# Mutating a nanobody against a Nitrincola invasion associated locus B family protein

The target is an invasion associated locus B family protein from Nitrincola, or possibly one domain of it.

Target sequence: MIKMNILRSSLLLTLFLSSVTFAQTPQTTAYQDWVGICAEVQGQERCEIQQVLNMENEQGNTRLLRATVSKLDNQLIMQLLMPLGLDVRPGVVMQVDEGEEFSAPFLTCVQEGCLVAIPLDESRLTALRSGSVAKVGFRPFNTDQTLVLELSLMGFTRASQTVK

Starting nanobody (VHH, 123 residues): EVQLVESGGGLVQAGGSLRLFCAASGFTTSSYSMAWLRQAPGKRREWVATISRRGSTYYADSVKDRFTISRDNAKNTVSLQMNSLKPEDTAIYFCARTPPIVAIGSDEGYPYWGQGTQVTVSS

This is the structural model for those sequences.
Amino acid sequence: MIKMNILRSSLLLTLFLSSVTFAQTPQTTAYQDWVGICAEVQGQERCEIQQVLNMENEQGNTRLLRATVSKLDNQLIMQLLMPLGLDVRPGVVMQVDEGEEFSAPFLTCVQEGCLVAIPLDESRLTALRSGSVAKVGFRPFNTDQTLVLELSLMGFTRASQTVK
Amino acid sequence: EVQLVESGGGLVQAGGSLRLFCAASGFTTSSYSMAWLRQAPGKRREWVATISRRGSTYYADSVKDRFTISRDNAKNTVSLQMNSLKPEDTAIYFCARTPPIVAIGSDEGYPYWGQGTQVTVSS
């Protein structure tokens, strides 16, 4: 009588462990030189924008910079993914056209590159929306040379208005 | 295969003007940032001017407002207009291709450059 109760419990546990996960496919929209990327996350639509700068050389295609604008706590943040091998001590300097320069420190470096986070307050966002080029200045490690990457601001106004 | 050939150098009196040319072959100058560098006798090579892929121009403080860098896409050339020349501008001038990034300061990060053209400014 004791051995028959074990068989009834084992059959109930094996039939109900399946879960179904739905993958979400991001929607992309081009805004001239900026790309909007929207996806559903936990039932909420989230949108960011990005621009990628690449260098074509004899060794193939190398990413020099990825700029991403997203929203965090009701504020727009621009993240710059910079190459490895930089002097991180001075950070980066940004300038829209011939406007005011400002600097931002590196946050961290990962395998993909070094990250900078730039809060876009009203002044910075206005400059980006009215400008043509955002210049990003940085220094390779062990050089006195300053390098400048140029982000196009063509389409930035429309693209940045979609961030949520 | 990539080649840069500078021309237009010569002897000029102080206060005069000169225009340098850089003829490029093996690539399209509009796909790159292009720079002028110079080297005076006994001195380190120094950066003079850069024109970016997007047409933005950058100048060393010593030449700002006197020199103008420009690009002619139809001829695949870059030029440097040099006005109000001073004896201190005497140097060999080199055209260089950079990555599609602008280099400011030193000559590092210029994998391709020409043989140079001599500019001599007499007092």

The site lies mostly on strands and comprises target residues Leu53, Met55, Leu64, Val133, Lys135, Ser152 and the stretch from Gln145 to Glu150. Numbering is sequential along each chain and follows no antibody scheme. All structures and outcomes here are computed, not measured.

## Round 1: Ala103Glu

Following Ala103Glu, predicted binding is reduced. In the starting design, this CDR3 alanine rests against target Gln145. Glutamate brings length and charge that may fit poorly there, but the variant has no reliable pose to show why.

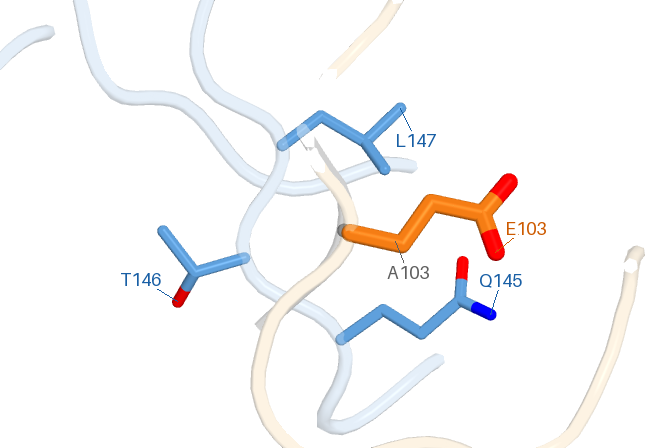
Ala103Glu near target Gln145, Thr146 and Leu147, with the old side chain gray, the new one orange and target residues blue. Dashes in these pictures mark polar contacts in a single prediction; the text counts only contacts that most of the models share.

## Round 2: Arg54His

By the model's reckoning, the Arg54His variant is a stronger binder, and it becomes the working design. The CDR2 arginine lies against target Ser152. Histidine keeps that contact, adds packing with target Val133 and Glu150, and hydrogen bonds to Glu150. A compact polar ring seems to suit this surface better than a long, flexible chain.

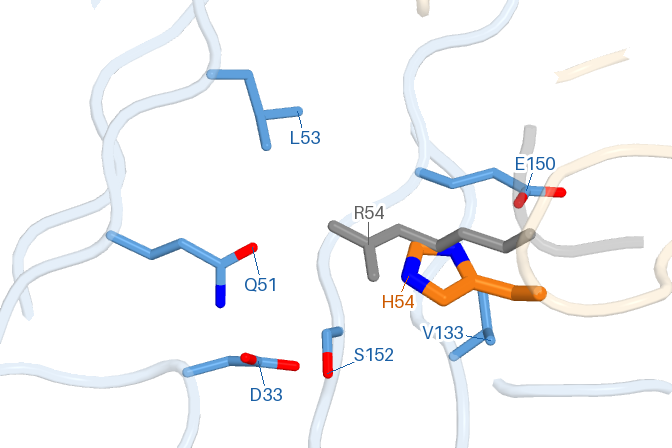
Arg54His with target Val133, Glu150 and Ser152.

## Round 3: Ile101Trp

The predicted outcome of Ile101Trp is a large improvement, and the mutation is kept. The CDR3 isoleucine contacts target Leu64, Leu147 and Leu149. Tryptophan retains these and reaches target Met55, which binder Pro99 releases. The broad indole probably covers this hydrophobic patch more completely.

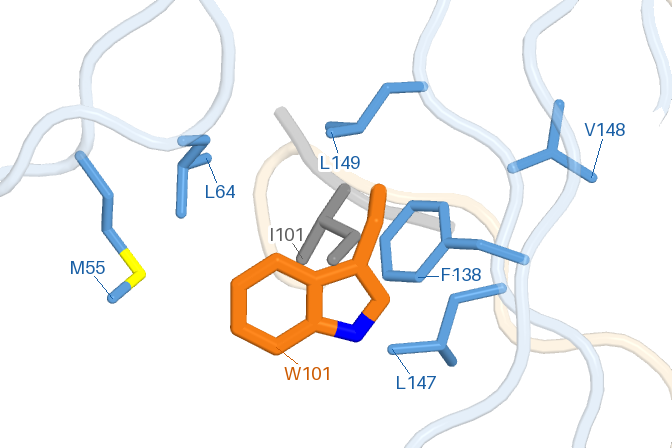
Ile101Trp with target Met55, Leu64, Leu147 and Leu149.

## Round 4: Val102Ile

With Val102Ile, modelled binding holds about steady, so the working design keeps valine. Both residues form a backbone hydrogen bond from CDR3 to the backbone of target Val148. Isoleucine also touches target Glu150, with no evident benefit.

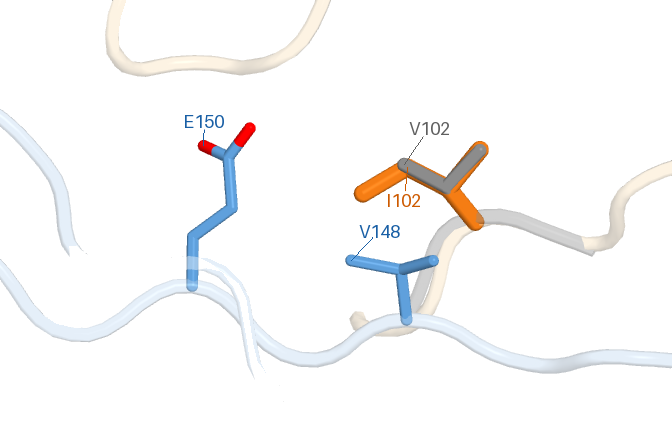
Val102Ile beside target Val148 and Glu150.

## Round 5: Pro99Asn

Judged against the working design, Pro99Asn gives much weaker predicted binding. The CDR3 proline has no stable target contact. Asparagine meets target Met55, but the pose moves. Despite a new salt bridge from binder Arg53 to target Asp33, binder Ser56 loses its hydrogen bond to target Glu150, and binder Pro100 leaves Met55. Proline may serve to hold the loop in shape.

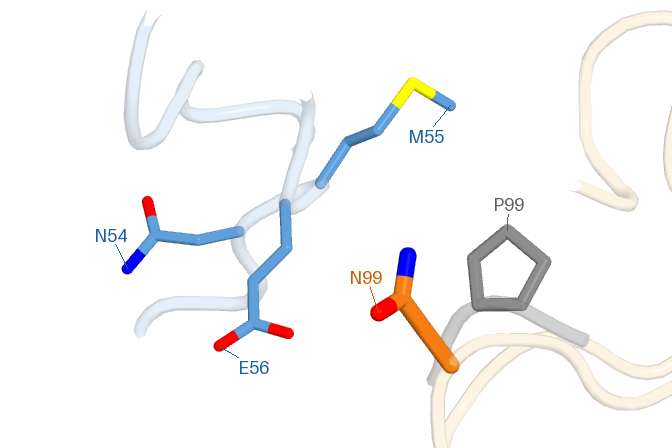
Pro99Asn near target Asn54, Met55 and Glu56, with the old binder overlaid on the new pose.

## Round 6: Pro100Arg

Pro100Arg amounts to a large predicted setback. This CDR3 proline sits against target Met55 and Leu64. Arginine trades that packing for a hydrogen bond to the backbone of target Asn54, probably a poor exchange beside a hydrophobic patch.

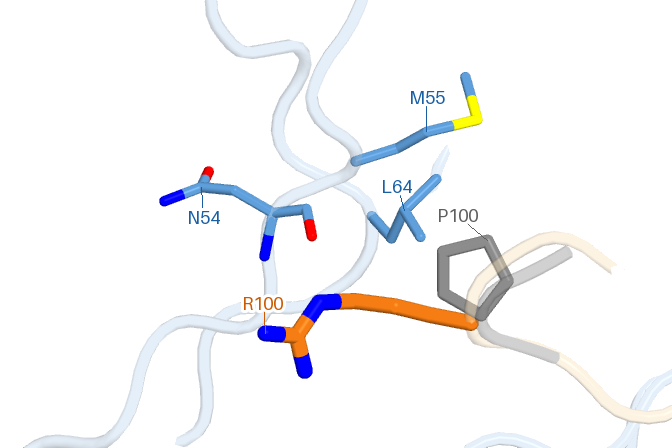
Pro100Arg with target Asn54, Met55 and Leu64.

## Round 7: Tyr58Leu

Following Tyr58Leu, predicted binding falls sharply. The CDR2 tyrosine lies against target Lys135 and Val148 and hydrogen bonds to target Glu150. The variant cannot be placed with confidence, but leucine lacks both the flat ring and the hydroxyl, and either could matter.

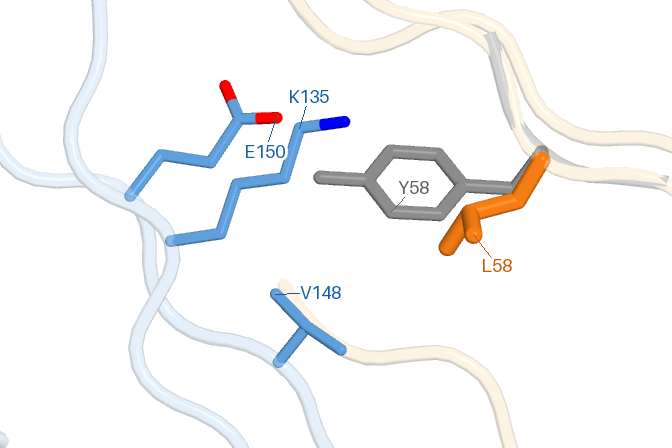
Tyr58Leu near target Lys135, Val148 and Glu150, with the variant overlaid on the earlier pose.

## Round 8: Pro100Arg + Val102Ile

The model rates Pro100Arg + Val102Ile a far weaker binder than the working design. Binder Arg100 bonds to the backbone of target Asn54 and touches target Leu64, but loses target Met55. Binder Ile102 keeps its backbone bond and packs against target Val148 and Glu150. Given the single mutations, arginine is the likely cause.

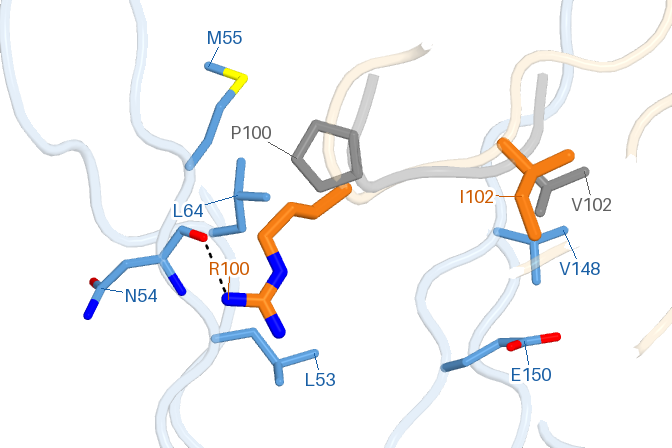
Pro100Arg + Val102Ile with target Asn54, Met55, Leu64, Val148 and Glu150.

## Round 9: Pro100Val + Val102Asn

The computed outcome of Pro100Val + Val102Asn is a large loss. Binder Val100 finds no lasting contact, and binder Asn102 loses the backbone bond to target Val148. The pose shifts, taking binder Trp101 off target Met55 and Leu147. Neither mutation is tested alone, so their effects cannot be separated.

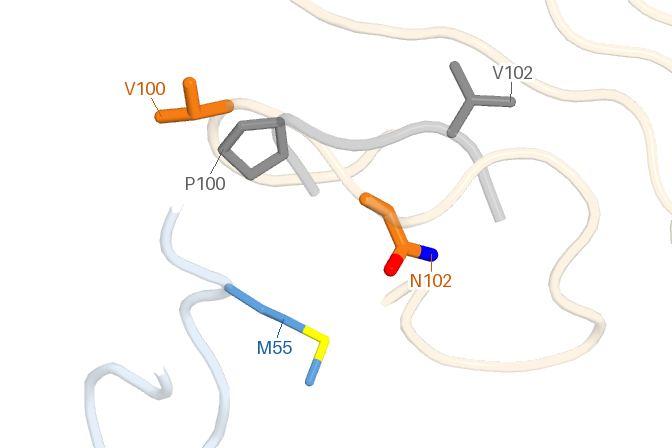
Pro100Val + Val102Asn near target Met55, with the old binder overlaid on the new pose.

## Round 10: Tyr58Gln + Ala103Val

With Tyr58Gln + Ala103Val, modelled binding deteriorates greatly, and no dependable pose emerges. Glutamine can hydrogen bond but lacks the ring of binder Tyr58. Valine adds bulk where binder Ala103 only grazes target Thr146 and Leu147. Losing tyrosine could suffice, as in round 7, though valine may contribute.

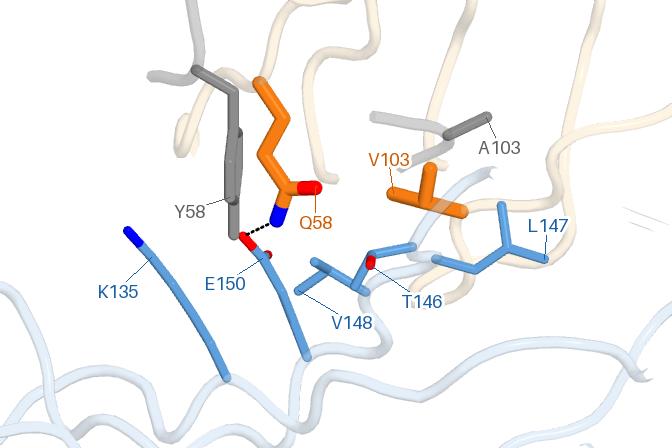
Tyr58Gln + Ala103Val with target Lys135, Thr146, Leu147, Val148 and Glu150.

## Round 11: Ser52Gly

Relative to the working design, Ser52Gly greatly diminishes predicted binding. The CDR2 serine hydrogen bonds to target Glu150, which glycine merely brushes. Binder His54 loses its bond to Glu150 as well, suggesting that the serine helps organize a shared polar network.

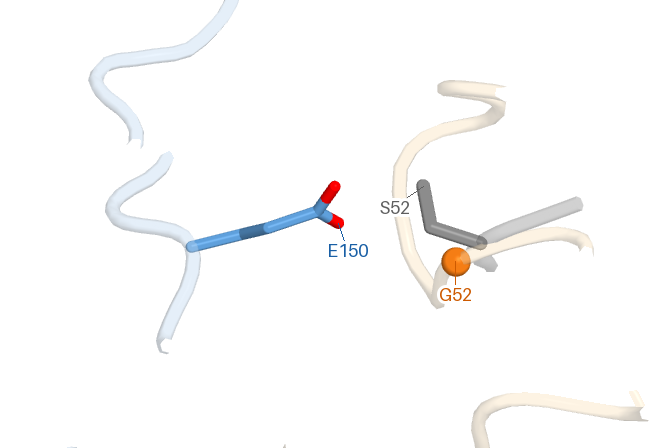
Ser52Gly beside target Glu150.

## Round 12: Val102Arg

Val102Arg registers as a major setback in the prediction. The binder's valine pairs with the backbone of target Val148, and its beta-branched shape favors an extended chain. Arginine may support that pairing less well, though no trustworthy pose is available to check.

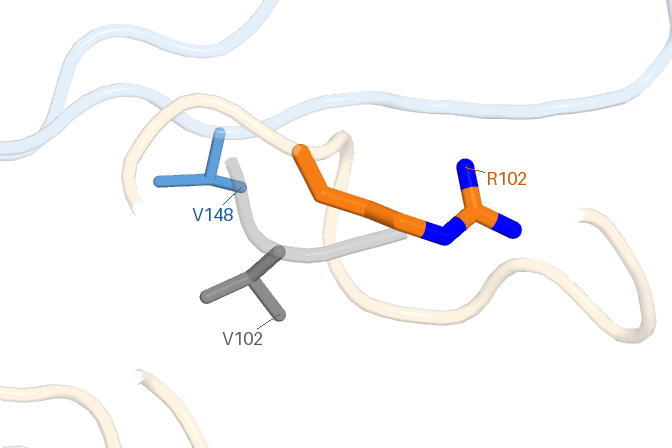
Val102Arg near target Val148, with the variant overlaid on the earlier pose.

## Round 13: Ser56Trp

After Ser56Trp, expected binding is much reduced. This CDR2 serine also hydrogen bonds to target Glu150. Tryptophan removes the hydroxyl and may crowd the neighboring polar contacts, but the variant's placement is too uncertain to tell.

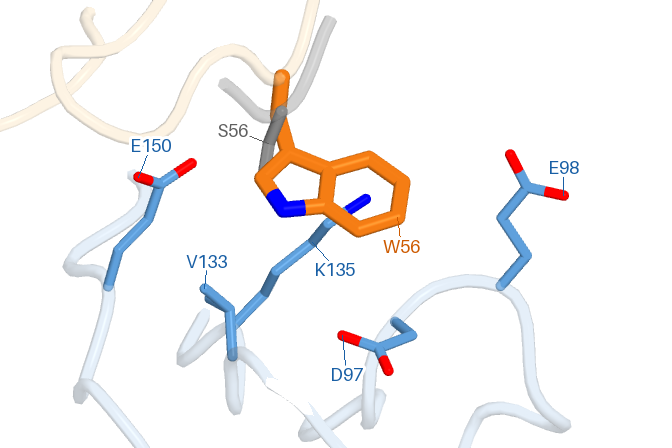
Ser56Trp with target Val133, Lys135 and Glu150.

## Round 14: Val102Ile + Asp107Ser

By the model's estimate, Val102Ile + Asp107Ser binds more strongly, and both mutations enter the working design. Binder Ile102 keeps the backbone bond to target Val148 and packs against Val148 and Glu150. At CDR3 position 107, neither residue holds a steady target contact. Since Val102Ile alone is neutral, the gain appears to need Asp107Ser, by itself or in combination. The contacts do not explain how.

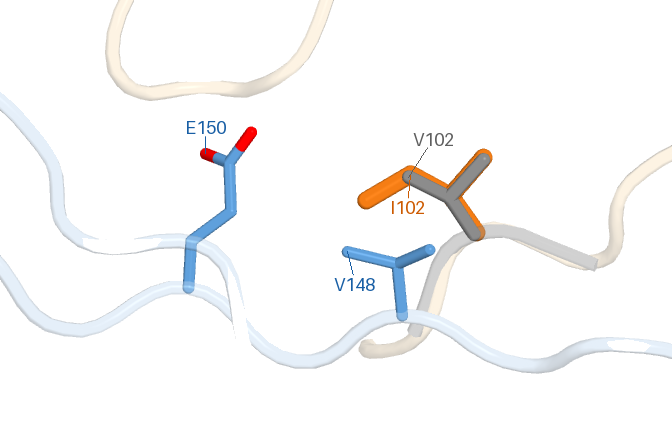
The Val102Ile mutation with target Val148 and Glu150.

## Round 15: Pro99Asn

On the updated working design, the predicted result of Pro99Asn is a large loss. Unlike proline, asparagine contacts target Met55 and bonds to the backbone of target Glu56. However, the pose shifts again, separating binder Ser56 from target Glu150 and binder Pro100 from Met55. This supports a shaping role for the proline.

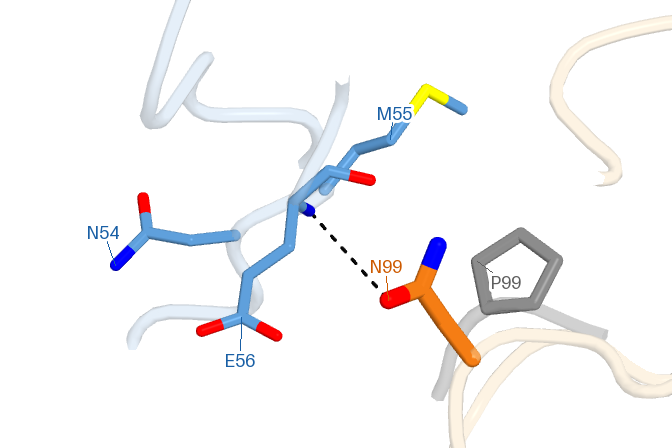
Pro99Asn beside target Asn54, Met55 and Glu56, with the old binder overlaid on the new pose.

## Round 16: Pro100Arg + Trp101Leu

With Pro100Arg + Trp101Leu, computed binding drops steeply. Binder Arg100 reaches target Leu53, Leu149 and the Asn54 backbone, while binder Leu101 retains only target Leu147 and Leu149. Neither now covers target Met55 or Leu64. Arginine alone is already costly, so leucine's share is unknown.

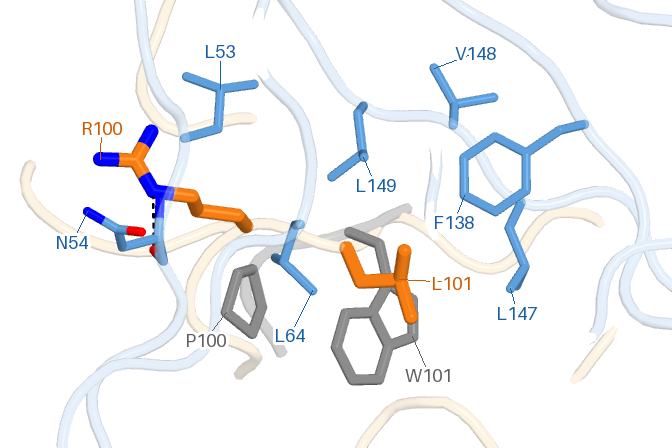
Pro100Arg + Trp101Leu with target Leu53, Asn54, Leu64, Leu147 and Leu149.

## Round 17: Pro99Asn + Pro100Arg

Judged against the working design, Pro99Asn + Pro100Arg confers far poorer predicted binding. Binder Asn99 touches target Met55, and binder Arg100 contacts target Leu64 and the Asn54 backbone. Reaching the same hydrophobic residues as Pro100 is apparently not enough, perhaps because the loop loses the rigidity of both prolines.

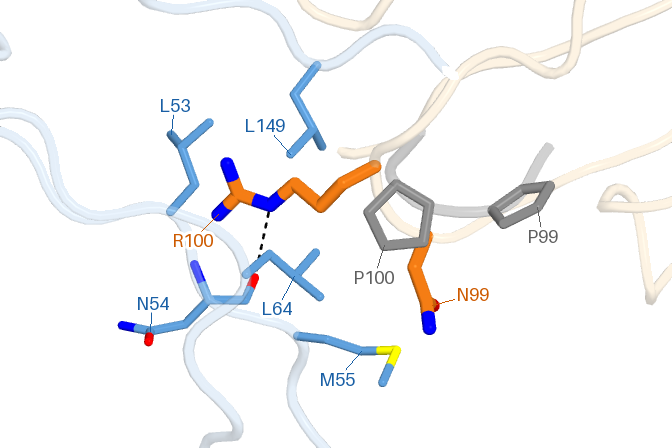
Pro99Asn + Pro100Arg with target Asn54, Met55 and Leu64.

## Round 18: Pro100Arg + Pro111Ala

Pro100Arg + Pro111Ala comes out as a large modelled setback. The pose shifts, binder Arg100 only grazes target Asp33, and binder Trp101 loses target Met55 and Leu64. CDR3 position 111 has no stable contact before or after, and its effect cannot be separated from the arginine's.

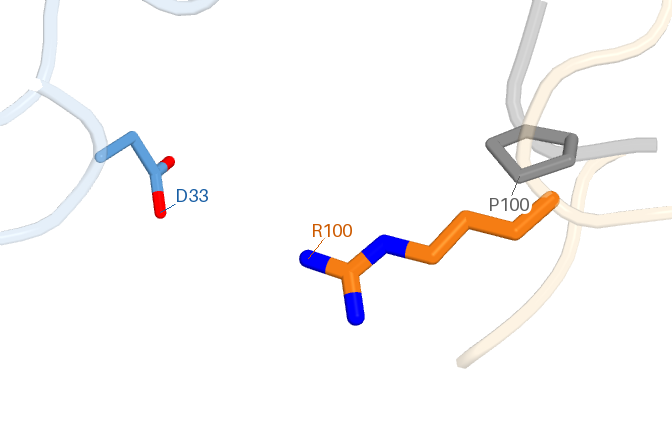
Pro100Arg near target Asp33, with the old binder overlaid on the new pose.

## The resulting design

The best design carries Arg54His + Ile101Trp + Val102Ile + Asp107Ser. It is predicted to bind far better than the starting nanobody, with a confidently modelled interface.

Final sequence: EVQLVESGGGLVQAGGSLRLFCAASGFTTSSYSMAWLRQAPGKRREWVATISRHGSTYYADSVKDRFTISRDNAKNTVSLQMNSLKPEDTAIYFCARTPPWIAIGSSEGYPYWGQGTQVTVSS

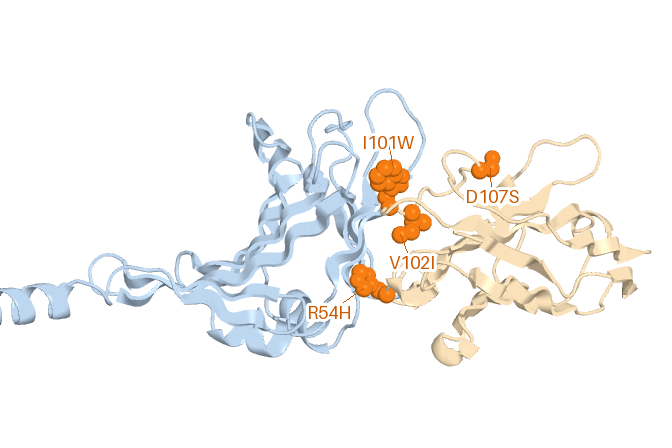
The whole final complex, with the target pale blue, the binder pale orange and the side chains that differ from the start as orange spheres.

## What this target wants from a binder

The predictions favor a CDR2 that surrounds target Glu150 with hydrogen bonds, from small serines at binder positions 52 and 56, histidine at 54 and tyrosine at 58. The two rings also pack against the nearby strands.

In CDR3, they favor tryptophan at 101 over the hydrophobic patch of target Met55, Leu64, Leu147 and Leu149, preceded by prolines at 99 and 100. Beta-branched hydrophobic residues at binder positions 102 and 104 pair through their backbones with target Val148 and Thr146. Isoleucine at 102 is favored when accompanied by serine at 107.

The predictions argue against stripping hydroxyls from the binder residues that meet target Glu150, placing long charged side chains at binder positions 100, 102 or 103, and replacing binder Pro99 or Pro100, even when the replacement gains a contact of its own.